# Mutational analysis of a nanobody designed against flagellar protein FliS

The target is flagellar protein FliS from Clostridia, with the sequence: MYNQTSNAYQVYRDNEVLMASRGKLLVMLYEGAMKFLRYAQLSIDDKNYEEANKYFQKTQDIISELMVTLNMDFEVSKGLYSLYDYMKYRLVQANIKKDKEMIDEVYKMLSELKETWEKAMTMI

The starting binder, a nanobody numbered sequentially along its chain, is: QVQLQESGGGLVQAGGSLRLSCAVSGISISNYRMYWYRQAPGKQRELVAIIAVLGLKIYADSAKGRFTISRDNTKNTVYLQMDNLKPEDTAVYYCNAERGTLSYWGQGTQVTVSS

Co-folded model of the target and the binder:
Amino acid sequence: MYNQTSNAYQVYRDNEVLMASRGKLLVMLYEGAMKFLRYAQLSIDDKNYEEANKYFQKTQDIISELMVTLNMDFEVSKGLYSLYDYMKYRLVQANIKKDKEMIDEVYKMLSELKETWEKAMTMI
Amino acid sequence: QVQLQESGGGLVQAGGSLRLSCAVSGISISNYRMYWYRQAPGKQRELVAIIAVLGLKIYADSAKGRFTISRDNTKNTVYLQMDNLKPEDTAVYYCNAERGTLSYWGQGTQVTVSS
């Protein structure tokens, strides 16, 4: 169950062993998920539901990776797990209904998490 | 106009506790990431604790296990409970609220921990 996200990601991690490295990884994953959600919305606008389904799945894959890599020894991880679980549920509903507002809800949650971790990376 | 007003600082002996408050007017804190920062004499301002809009709490290593950030949205107030205080915790403590490009700061409250 040891899960590495990608080879390109490995290059960044090799140079950092502190909380800042972990925060950069999280920020990149959040940004990727947010990008795929926007692509899903554009696909819905174009009525390209096959493409929308693809971007929903890519987003779900990122969120699943975020959940698998959580270290549950940290108190913050329990809260994050619950948020990720909710996001996955909402994205299933958003995909079924092709509902861009539900996509926006998850997008905003990911953006808030990204900004939180960007600030946390400034901690000593 | 937005105002953040810290209170609850003071002089306390090592091992003691203080509870800082940050009363906020002009915005609803429920929509803002809230922070506590501190700055000791001759040192850079450092981020001590975060409470995110979604409720997640993150602490600097120096605060972990001793400090607790919390908020009361009905009183529009953020708190920092500081336990087992050490002389190294002596600093001016600042409350900060952020949302997107908006950022608001309090004036700070002095915490002095004597040995």
């Amino acid at each position: 169950m040891y899960n590495q996200t990608s080879n390109a990601y490995q290059v960044y991690r090799d140079n950092e062993v502190l909380m800042a490295s972990r925060g950069k990884l999280l920020v990149m994953l959040y940004e990727g998920a947010m990008k795929f959600l926007r692509y899903a919305q554009l696909s819905i606008d174009d009525k390209n539901y096959e493409e929308a389904n693809k971007y929903f799945q890519k987003t779900q894959d990122i969120i699943s990776e975020l959940m698998v890599t959580l270290n549950m020894d940290f108190e913050v991880s329990k809260g994050l797990y619950s948020l990720y679980d909710y996001m996955k549920y909402r994205l299933v509903q958003a995909n079924i209904k092709k509902d861009k507002e539900m996509i926006d809800e998850v997008y905003k949650m990911l953006s808030e998490l990204k900004e939180t971790w960007e600030k946390a990376m400034t901690m000593i | 106009q937005v105002q953040l007003q810290e209170s609850g600082g003071g002089l306390v002996q090592a091992g003691g506790s203080l509870r800082l408050s940050c009363a906020v007017s002009g915005i609803s804190i429920s929509n803002y990431r809230m922070y506590w920062y501190r700055q000791a004499p001759g040192k850079q301002r450092e981020l001590v604790a975060i409470i995110a809009v979604l409720g997640l709490k993150i602490y600097a290593d120096s605060a972990k296990g001793r400090f607790t950030i919390s908020r009361d949205n009905t009183k529009n107030t953020v708190y920092l409970q500081m336990d087992n205080l050490k002389p190294e915790d002596t600093a001016v403590y600042y409350c900060n609220a952020e949302r997107g490009t908006l950022s608001y700061w309090g004036q700070g409250t002095q915490v002095t921990v004597s040995s």

Every structure and outcome described here is computed, and none rests on measurement.

Design 1. Serine in place of Ala52, in the binder's CDR2, is predicted to stabilize the complex with the target. Alanine rests against target Thr116, whereas serine also reaches Glu112. Nearby, binder Leu54 gains contact with target Leu113, and binder Leu56 loses target Val76. A small hydroxyl-bearing side chain plausibly suits the polar surroundings of position 52 without crowding them. This design becomes the parent sequence, on which further mutations are made.

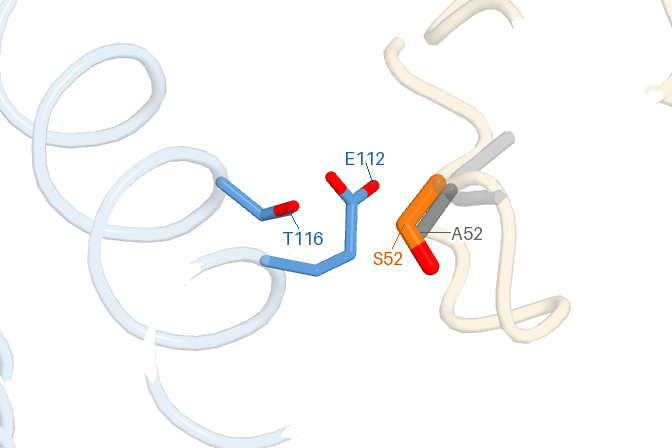
Serine (orange) in place of Ala52 (gray) is shown with target Glu112 and Thr116 (blue). Each close-up shows one of several predicted models, with close polar atoms joined by dashes; the text goes by what most predictions agree on, which may be fewer bonds.

Design 2. With aspartate in place of Leu54 in CDR2, predicted binding strength is far lower than for the parent sequence. The leucine lies against target Leu83, Met109, Glu112 and Leu113, while the variant cannot be placed reliably on the target. A carboxylate is probably costly to bury in this largely hydrophobic patch, particularly beside a glutamate. Leu54 is retained.

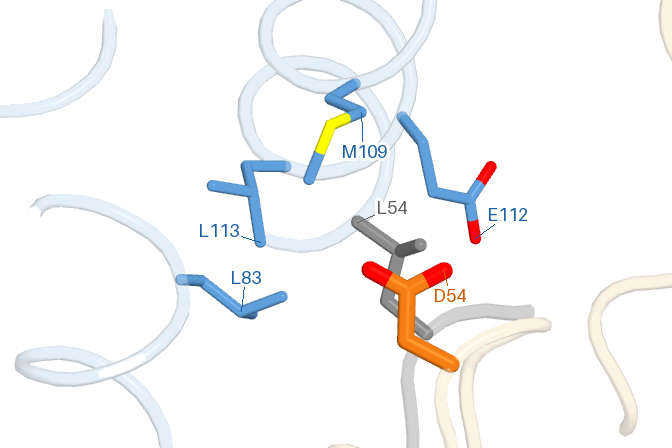
Aspartate in place of Leu54 is overlaid on the parent pose, with target Leu83, Met109, Glu112 and Leu113.

Design 3. With arginine in place of Tyr59 in CDR2, modelled affinity for the target decreases. Both side chains only graze target Met123, so the contacts do not explain the loss. The parent sequence stays as it is.

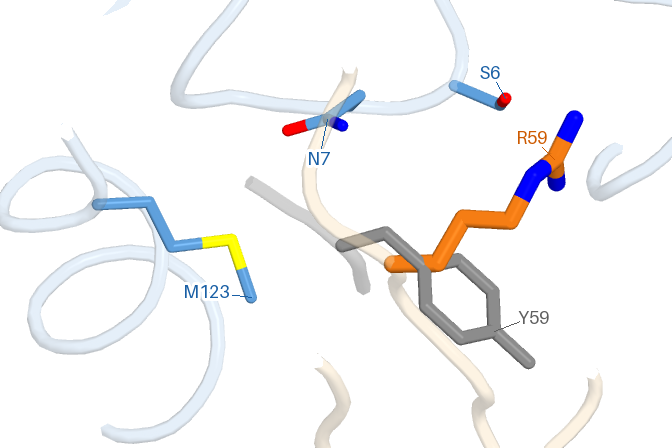
Arginine in place of Tyr59 is shown with target Ser6, Asn7 and Met123.

Design 4. For tryptophan in place of Leu54 and valine in place of Ile58, both in CDR2, the computed verdict is strongly detrimental. Tryptophan keeps target Leu83 and Met109 but gives up Glu112 and Leu113. Valine, a carbon shorter than isoleucine, keeps target Ala120 but no longer reaches Trp117 or Met123. Both replacements are hydrophobic, which suggests that shape matters as well, although their effects cannot be separated. Neither is kept.

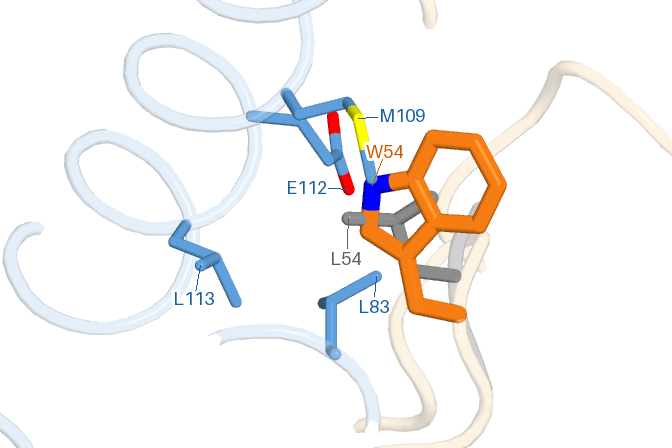
Tryptophan in place of Leu54 is shown with target Leu83, Met109, Glu112 and Leu113.

Design 5. With threonine in place of Ser52 and methionine in place of Ile58, the prediction places the design far below the parent sequence. In the parent, the serine touches target Glu112 and Thr116, and the isoleucine covers target Trp117, Ala120 and Met123. The variant has no dependable binding mode. Threonine's extra methyl group may crowd its site, or flexible methionine may fit less well than branched isoleucine. Both mutations are dropped.

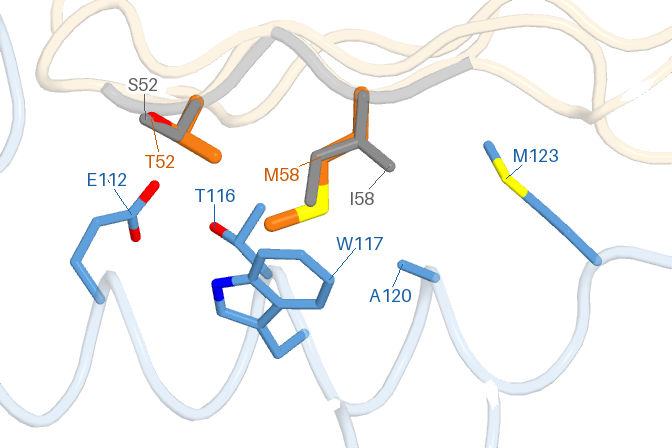
Threonine in place of Ser52 and methionine in place of Ile58 are overlaid on the parent pose, with target Glu112, Thr116, Trp117, Ala120 and Met123.

Design 6. Valine in place of Ile29 in CDR1, together with isoleucine in place of Leu56 in CDR2, is predicted to stabilize the complex. Position 29 makes no persistent contact with the target before or after. At position 56, leucine touches target Leu80 and Trp117, whereas isoleucine settles against Gly79, Leu80 and Leu83. Its different branching may suit the helical surface left open by the glycine, though neither mutation is tested alone. Both enter the parent sequence.

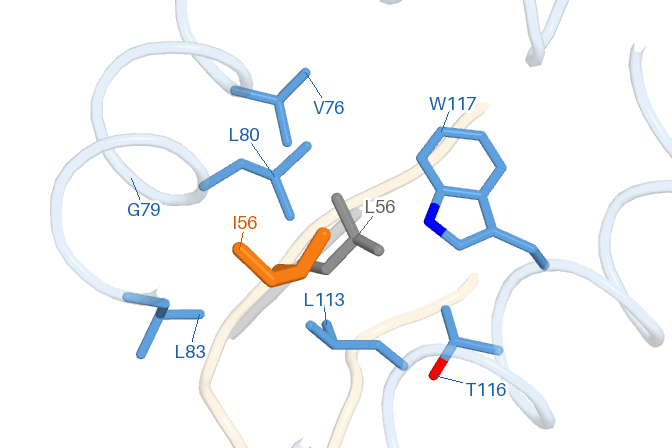
Isoleucine in place of Leu56 is shown with target residues including Gly79, Leu80, Leu83 and Trp117.

Design 7. With serine in place of Val53 in CDR2 and serine in place of Thr101 in CDR3, predicted binding strength is higher than for the parent sequence. Binder Val53 leans on target Glu112 and forms a backbone hydrogen bond to it. Ser53 preserves that bond and exchanges the packing for a further hydrogen bond, a natural pairing of hydroxyl and carboxylate. Position 101 has no lasting target contact in either form, so Ser53 is the likelier, but unproven, source of the gain. Both mutations are carried forward.

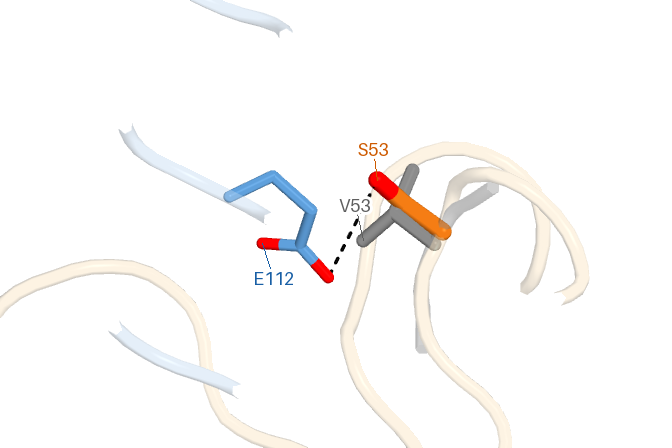
Serine in place of Val53 is shown with target Glu112.

Design 8. With arginine in place of Leu54 and threonine in place of Ile58, expected affinity decreases sharply. The parent residues cover the hydrophobic patches around target Met109 and Trp117, respectively, and no credible complex emerges once they are replaced. Bringing a charge to the first patch and a shorter, polar side chain to the second probably sacrifices nonpolar packing. The parent sequence is unchanged.

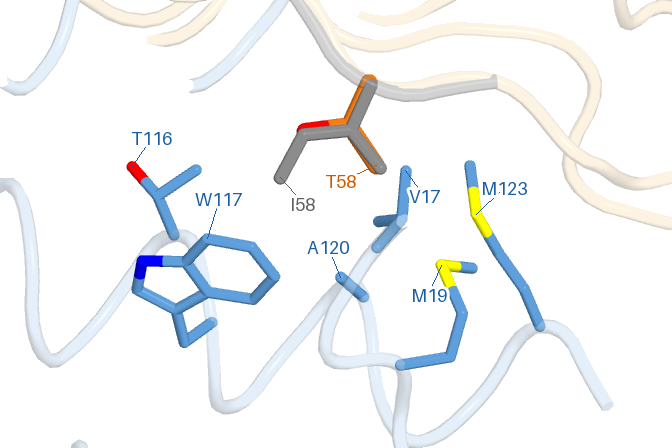
Threonine in place of Ile58 is overlaid on the parent pose, with target residues including Trp117, Ala120 and Met123.

Design 9. For proline in place of Ser52 and asparagine in place of Tyr59, the predicted effect is highly detrimental. The serine sits against target Glu112 and Thr116, and the tyrosine merely brushes target Met123; the variant's position on the target is uncertain. Proline removes a backbone amide hydrogen and restricts the chain, so it could distort CDR2, but a contribution from the asparagine cannot be excluded. Neither mutation is adopted.

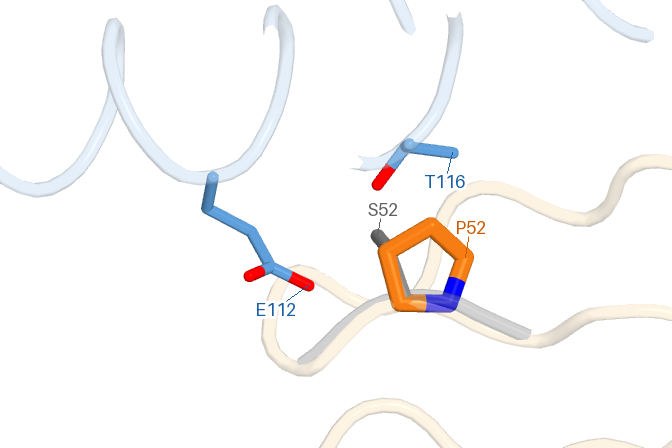
Proline in place of Ser52 is overlaid on the parent pose, with target Glu112 and Thr116.

Design 10. With tyrosine in place of Arg33 in CDR1 and tryptophan in place of Ile50 in CDR2, modelling puts the design far below the parent sequence. The arginine forms salt bridges with target Glu112 and Glu115 and a hydrogen bond to Thr116, while the isoleucine fits against target Lys119, Ala120 and Met123. No trustworthy arrangement is found for the variant. Tyrosine cannot supply the positive charge, and tryptophan may be too bulky for its site. Both are discarded.

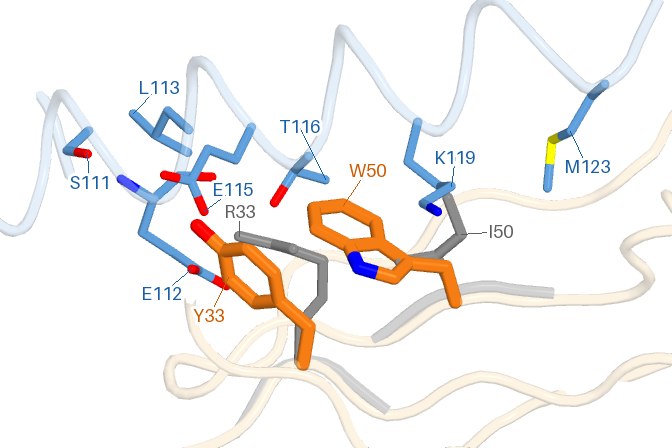
Tyrosine in place of Arg33 and tryptophan in place of Ile50 are overlaid on the parent pose, with target residues including Glu112, Glu115, Thr116, Lys119 and Met123.

Design 11. Lysine in place of Arg33, with leucine in place of Ile50, is predicted to destabilize the complex greatly. Lysine preserves the salt bridges to target Glu112 and Glu115 but loses the contact and hydrogen bond with Thr116. Leucine keeps target Lys119 and loses Ala120 and Met123. Binder Ser52 also parts from target Thr116, and binder Ile58 from target Met123. A new hydrogen bond from binder Tyr37 to target Lys119 apparently fails to compensate, and the parent sequence stands.

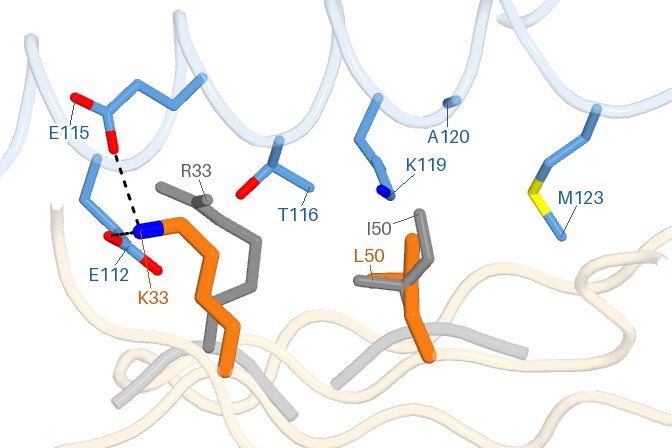
Lysine in place of Arg33 and leucine in place of Ile50 are shown with target Glu112, Glu115, Thr116, Lys119, Ala120 and Met123.

Design 12. With lysine in place of Leu54, computed binding strength is far lower than for the parent sequence. The leucine's fit against target Leu83, Met109, Glu112 and Leu113 gives way to an ill-defined complex. Lysine could in principle pair with the glutamate, yet it shares the fate of aspartate in design 2. The site therefore seems to call for nonpolar packing, which neither charged residue provides. Leu54 stays.

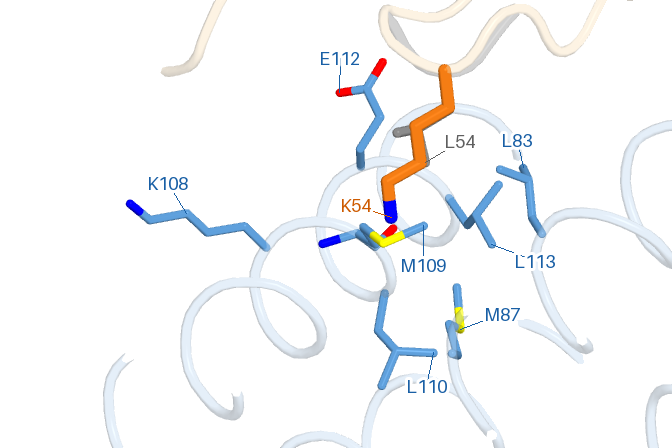
Lysine in place of Leu54 is overlaid on the parent pose, with target residues including Leu83, Met109, Glu112 and Leu113.

Design 13. With glutamine in place of Tyr35 in CDR1 and tyrosine in place of Ile58, predicted affinity decreases. Glutamine maintains the contact with target Lys119. The new tyrosine keeps target Trp117 and Ala120, adds Val76 and Thr116, and loses Met123. Meanwhile, binder Arg33 loses its salt bridge to target Glu112, its packing against Glu115 and its hydrogen bond to Thr116, and comes near the target's like-charged Lys119. This disturbance may outweigh the added packing. Neither mutation is retained.

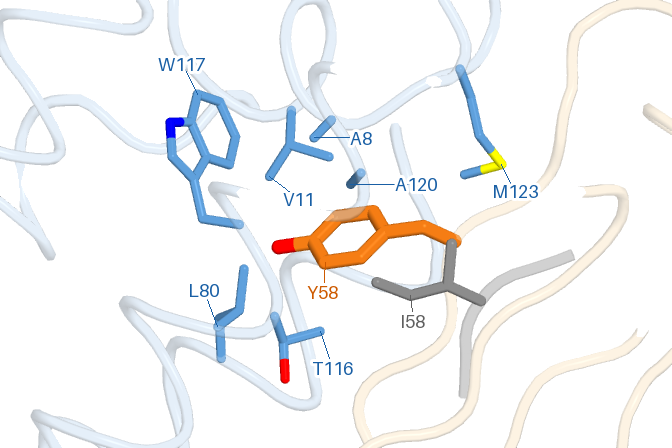
Tyrosine in place of Ile58 is shown with target residues including Thr116, Trp117, Ala120 and Met123.

Design 14. For asparagine in place of Ile50 and arginine in place of Ser53, the modelled verdict is severely detrimental. The parent uses these positions to pack against target Lys119, Ala120 and Met123 and to hydrogen-bond with Glu112, but the variant's contacts cannot be assigned with confidence. Asparagine may be too polar for the first role, and arginine, despite its complementary charge, too long for the second. The parent sequence is kept.

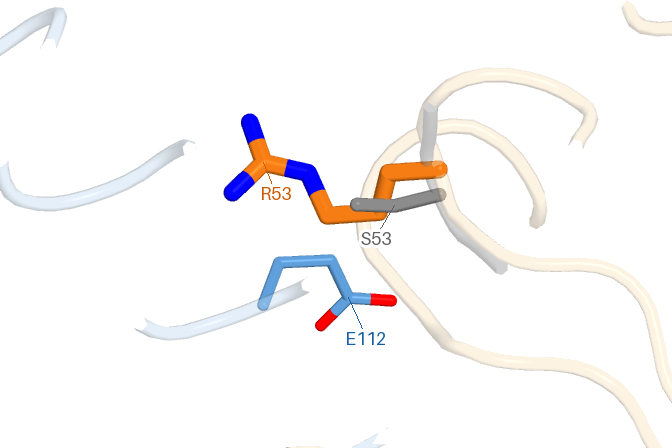
Arginine in place of Ser53 is overlaid on the parent pose, with target Glu112.

Design 15. With leucine in place of Ile50 as the only mutation, the prediction ranks the design far below the parent sequence. Isoleucine lies against target Lys119, Ala120 and Met123, whereas leucine only skims Thr116 and Lys119. Because the residues are isomers, the position of the branch is the probable cause. This mutation could by itself account for design 11, leaving the effect of lysine at binder position 33 unresolved. Ile50 remains.

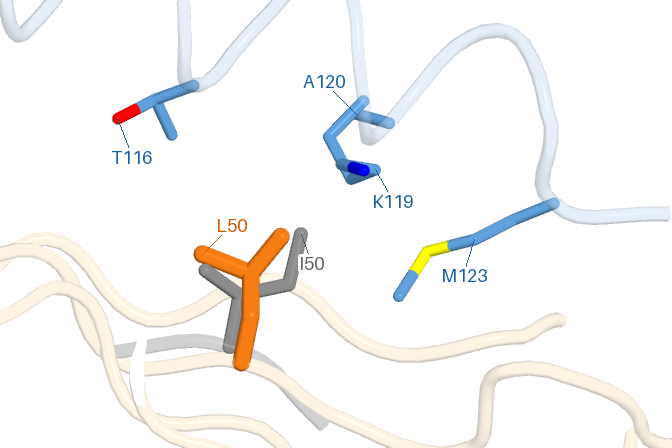
Leucine in place of Ile50 is shown with target Thr116, Lys119, Ala120 and Met123.

Design 16. Phenylalanine in place of Ile50 is expected to destabilize the complex severely. No reliable binding geometry replaces the isoleucine's packing against target Lys119, Ala120 and Met123. A large, flat ring presumably fits poorly there, and together with the leucine result this suggests that hydrophobicity alone is insufficient. The mutation is set aside.

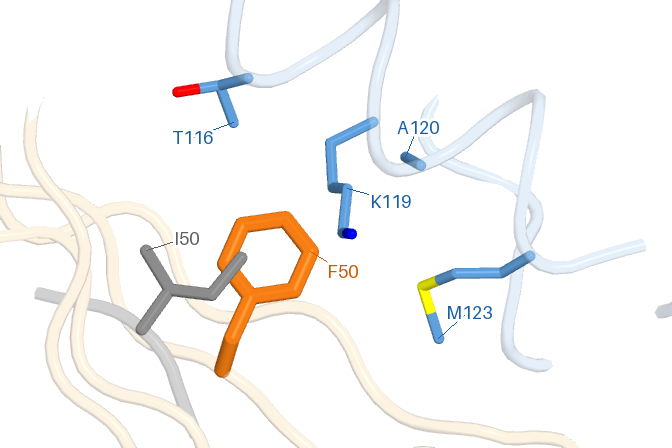
Phenylalanine in place of Ile50 is shown with target Thr116, Lys119, Ala120 and Met123.

Design 17. With threonine in place of Asn31 in CDR1, predicted binding strength is about level with the parent sequence. Neither residue engages the target steadily, which is consistent with the neutral result. Binder Ser53 gains packing against target Glu112 without evident benefit, and the mutation is not carried forward.

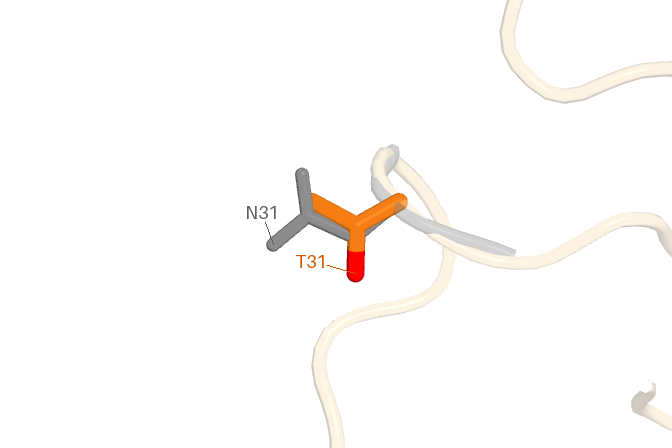
Threonine in place of Asn31 is shown, with no target residue near enough to be drawn.

Design 18. With proline in place of Leu54 and glycine in place of Ile58, computed affinity decreases steeply. The parent's side chains cover the patches around target Met109 and Trp117, and the variant finds no well-defined position on the target. Glycine removes a side chain altogether, proline has less reach than leucine, and either could alter the CDR2 backbone. Both mutations are rejected.

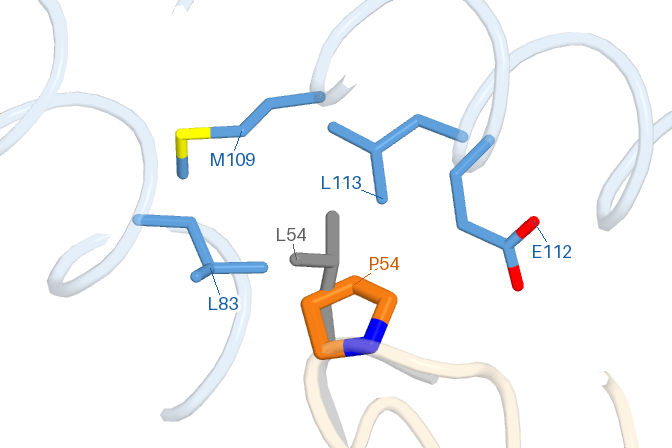
Proline in place of Leu54 is overlaid on the parent pose, with target Leu83, Met109, Glu112 and Leu113.

Design 19. For aspartate in place of Tyr35 and histidine in place of Tyr59, the predicted verdict is detrimental. Binder Tyr35 rests against target Lys119, but aspartate makes no lasting contact despite its opposite charge. Histidine, like the tyrosine it replaces, scarcely reaches target Met123. Binder Arg33 again loses its salt bridge to target Glu112, packing against Glu115 and hydrogen bond to Thr116, and approaches Lys119. Since design 13 shows the same pattern, Tyr35 may help to position the arginine, although neither design isolates it. The parent sequence is retained.

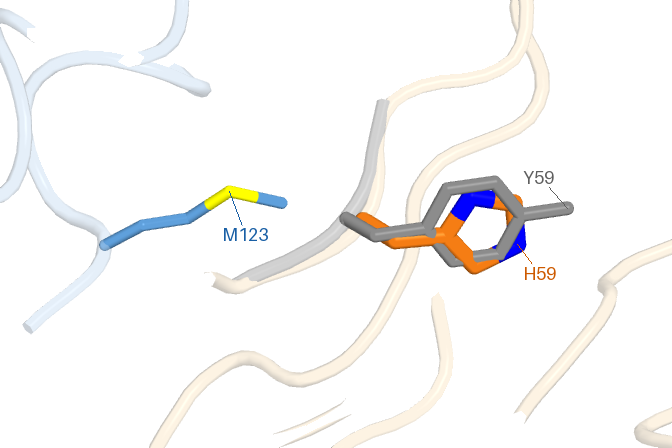
Histidine in place of Tyr59 is shown with target Met123, with the parent binder overlaid on the new pose.

The best design overall is design 7, which is predicted to bind far better than the starting nanobody. It carries valine in place of Ile29, isoleucine in place of Leu56, and serine in place of each of Ala52, Val53 and Thr101.

Its sequence is: QVQLQESGGGLVQAGGSLRLSCAVSGISVSNYRMYWYRQAPGKQRELVAIISSLGIKIYADSAKGRFTISRDNTKNTVYLQMDNLKPEDTAVYYCNAERGSLSYWGQGTQVTVSS

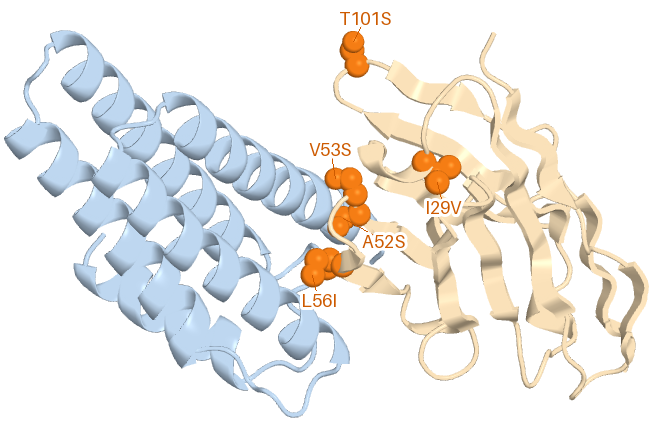
The final complex is shown with the target in pale blue, the binder in pale orange, and the side chains that differ from the start as orange spheres.

Against this mostly helical site, the predictions favor precisely shaped aliphatic side chains in CDR2. Binder Ile50 meets target Lys119, Ala120 and Met123; binder Leu54 meets target Leu83, Met109, Glu112 and Leu113; binder Ile56 meets target Gly79, Leu80 and Leu83; and binder Ile58 meets target Trp117, Ala120 and Met123. The evidence is most direct for positions 50 and 54, since positions 56 and 58 change only alongside other mutations.

Around target Glu112, Glu115 and Thr116, the predictions favor polar partners: small hydroxyl-bearing serines at binder positions 52 and 53, and arginine at position 33, possibly supported by binder Tyr35. The modelled interface also includes binder Leu47 against target Lys119 and Met123, and salt bridges from binder Glu98 to target Lys119 and from binder Lys64 to target Glu16, none of which is probed by mutation.

The predictions disfavor either charge at binder position 54, leucine or an aromatic ring at position 50, and arginine at position 59. Paired mutations further caution against proline in CDR2 and against replacing binder Arg33, Tyr35 or Ile58. The favored binder preserves these anchors and refines their neighbors through small changes in shape and hydrogen bonding.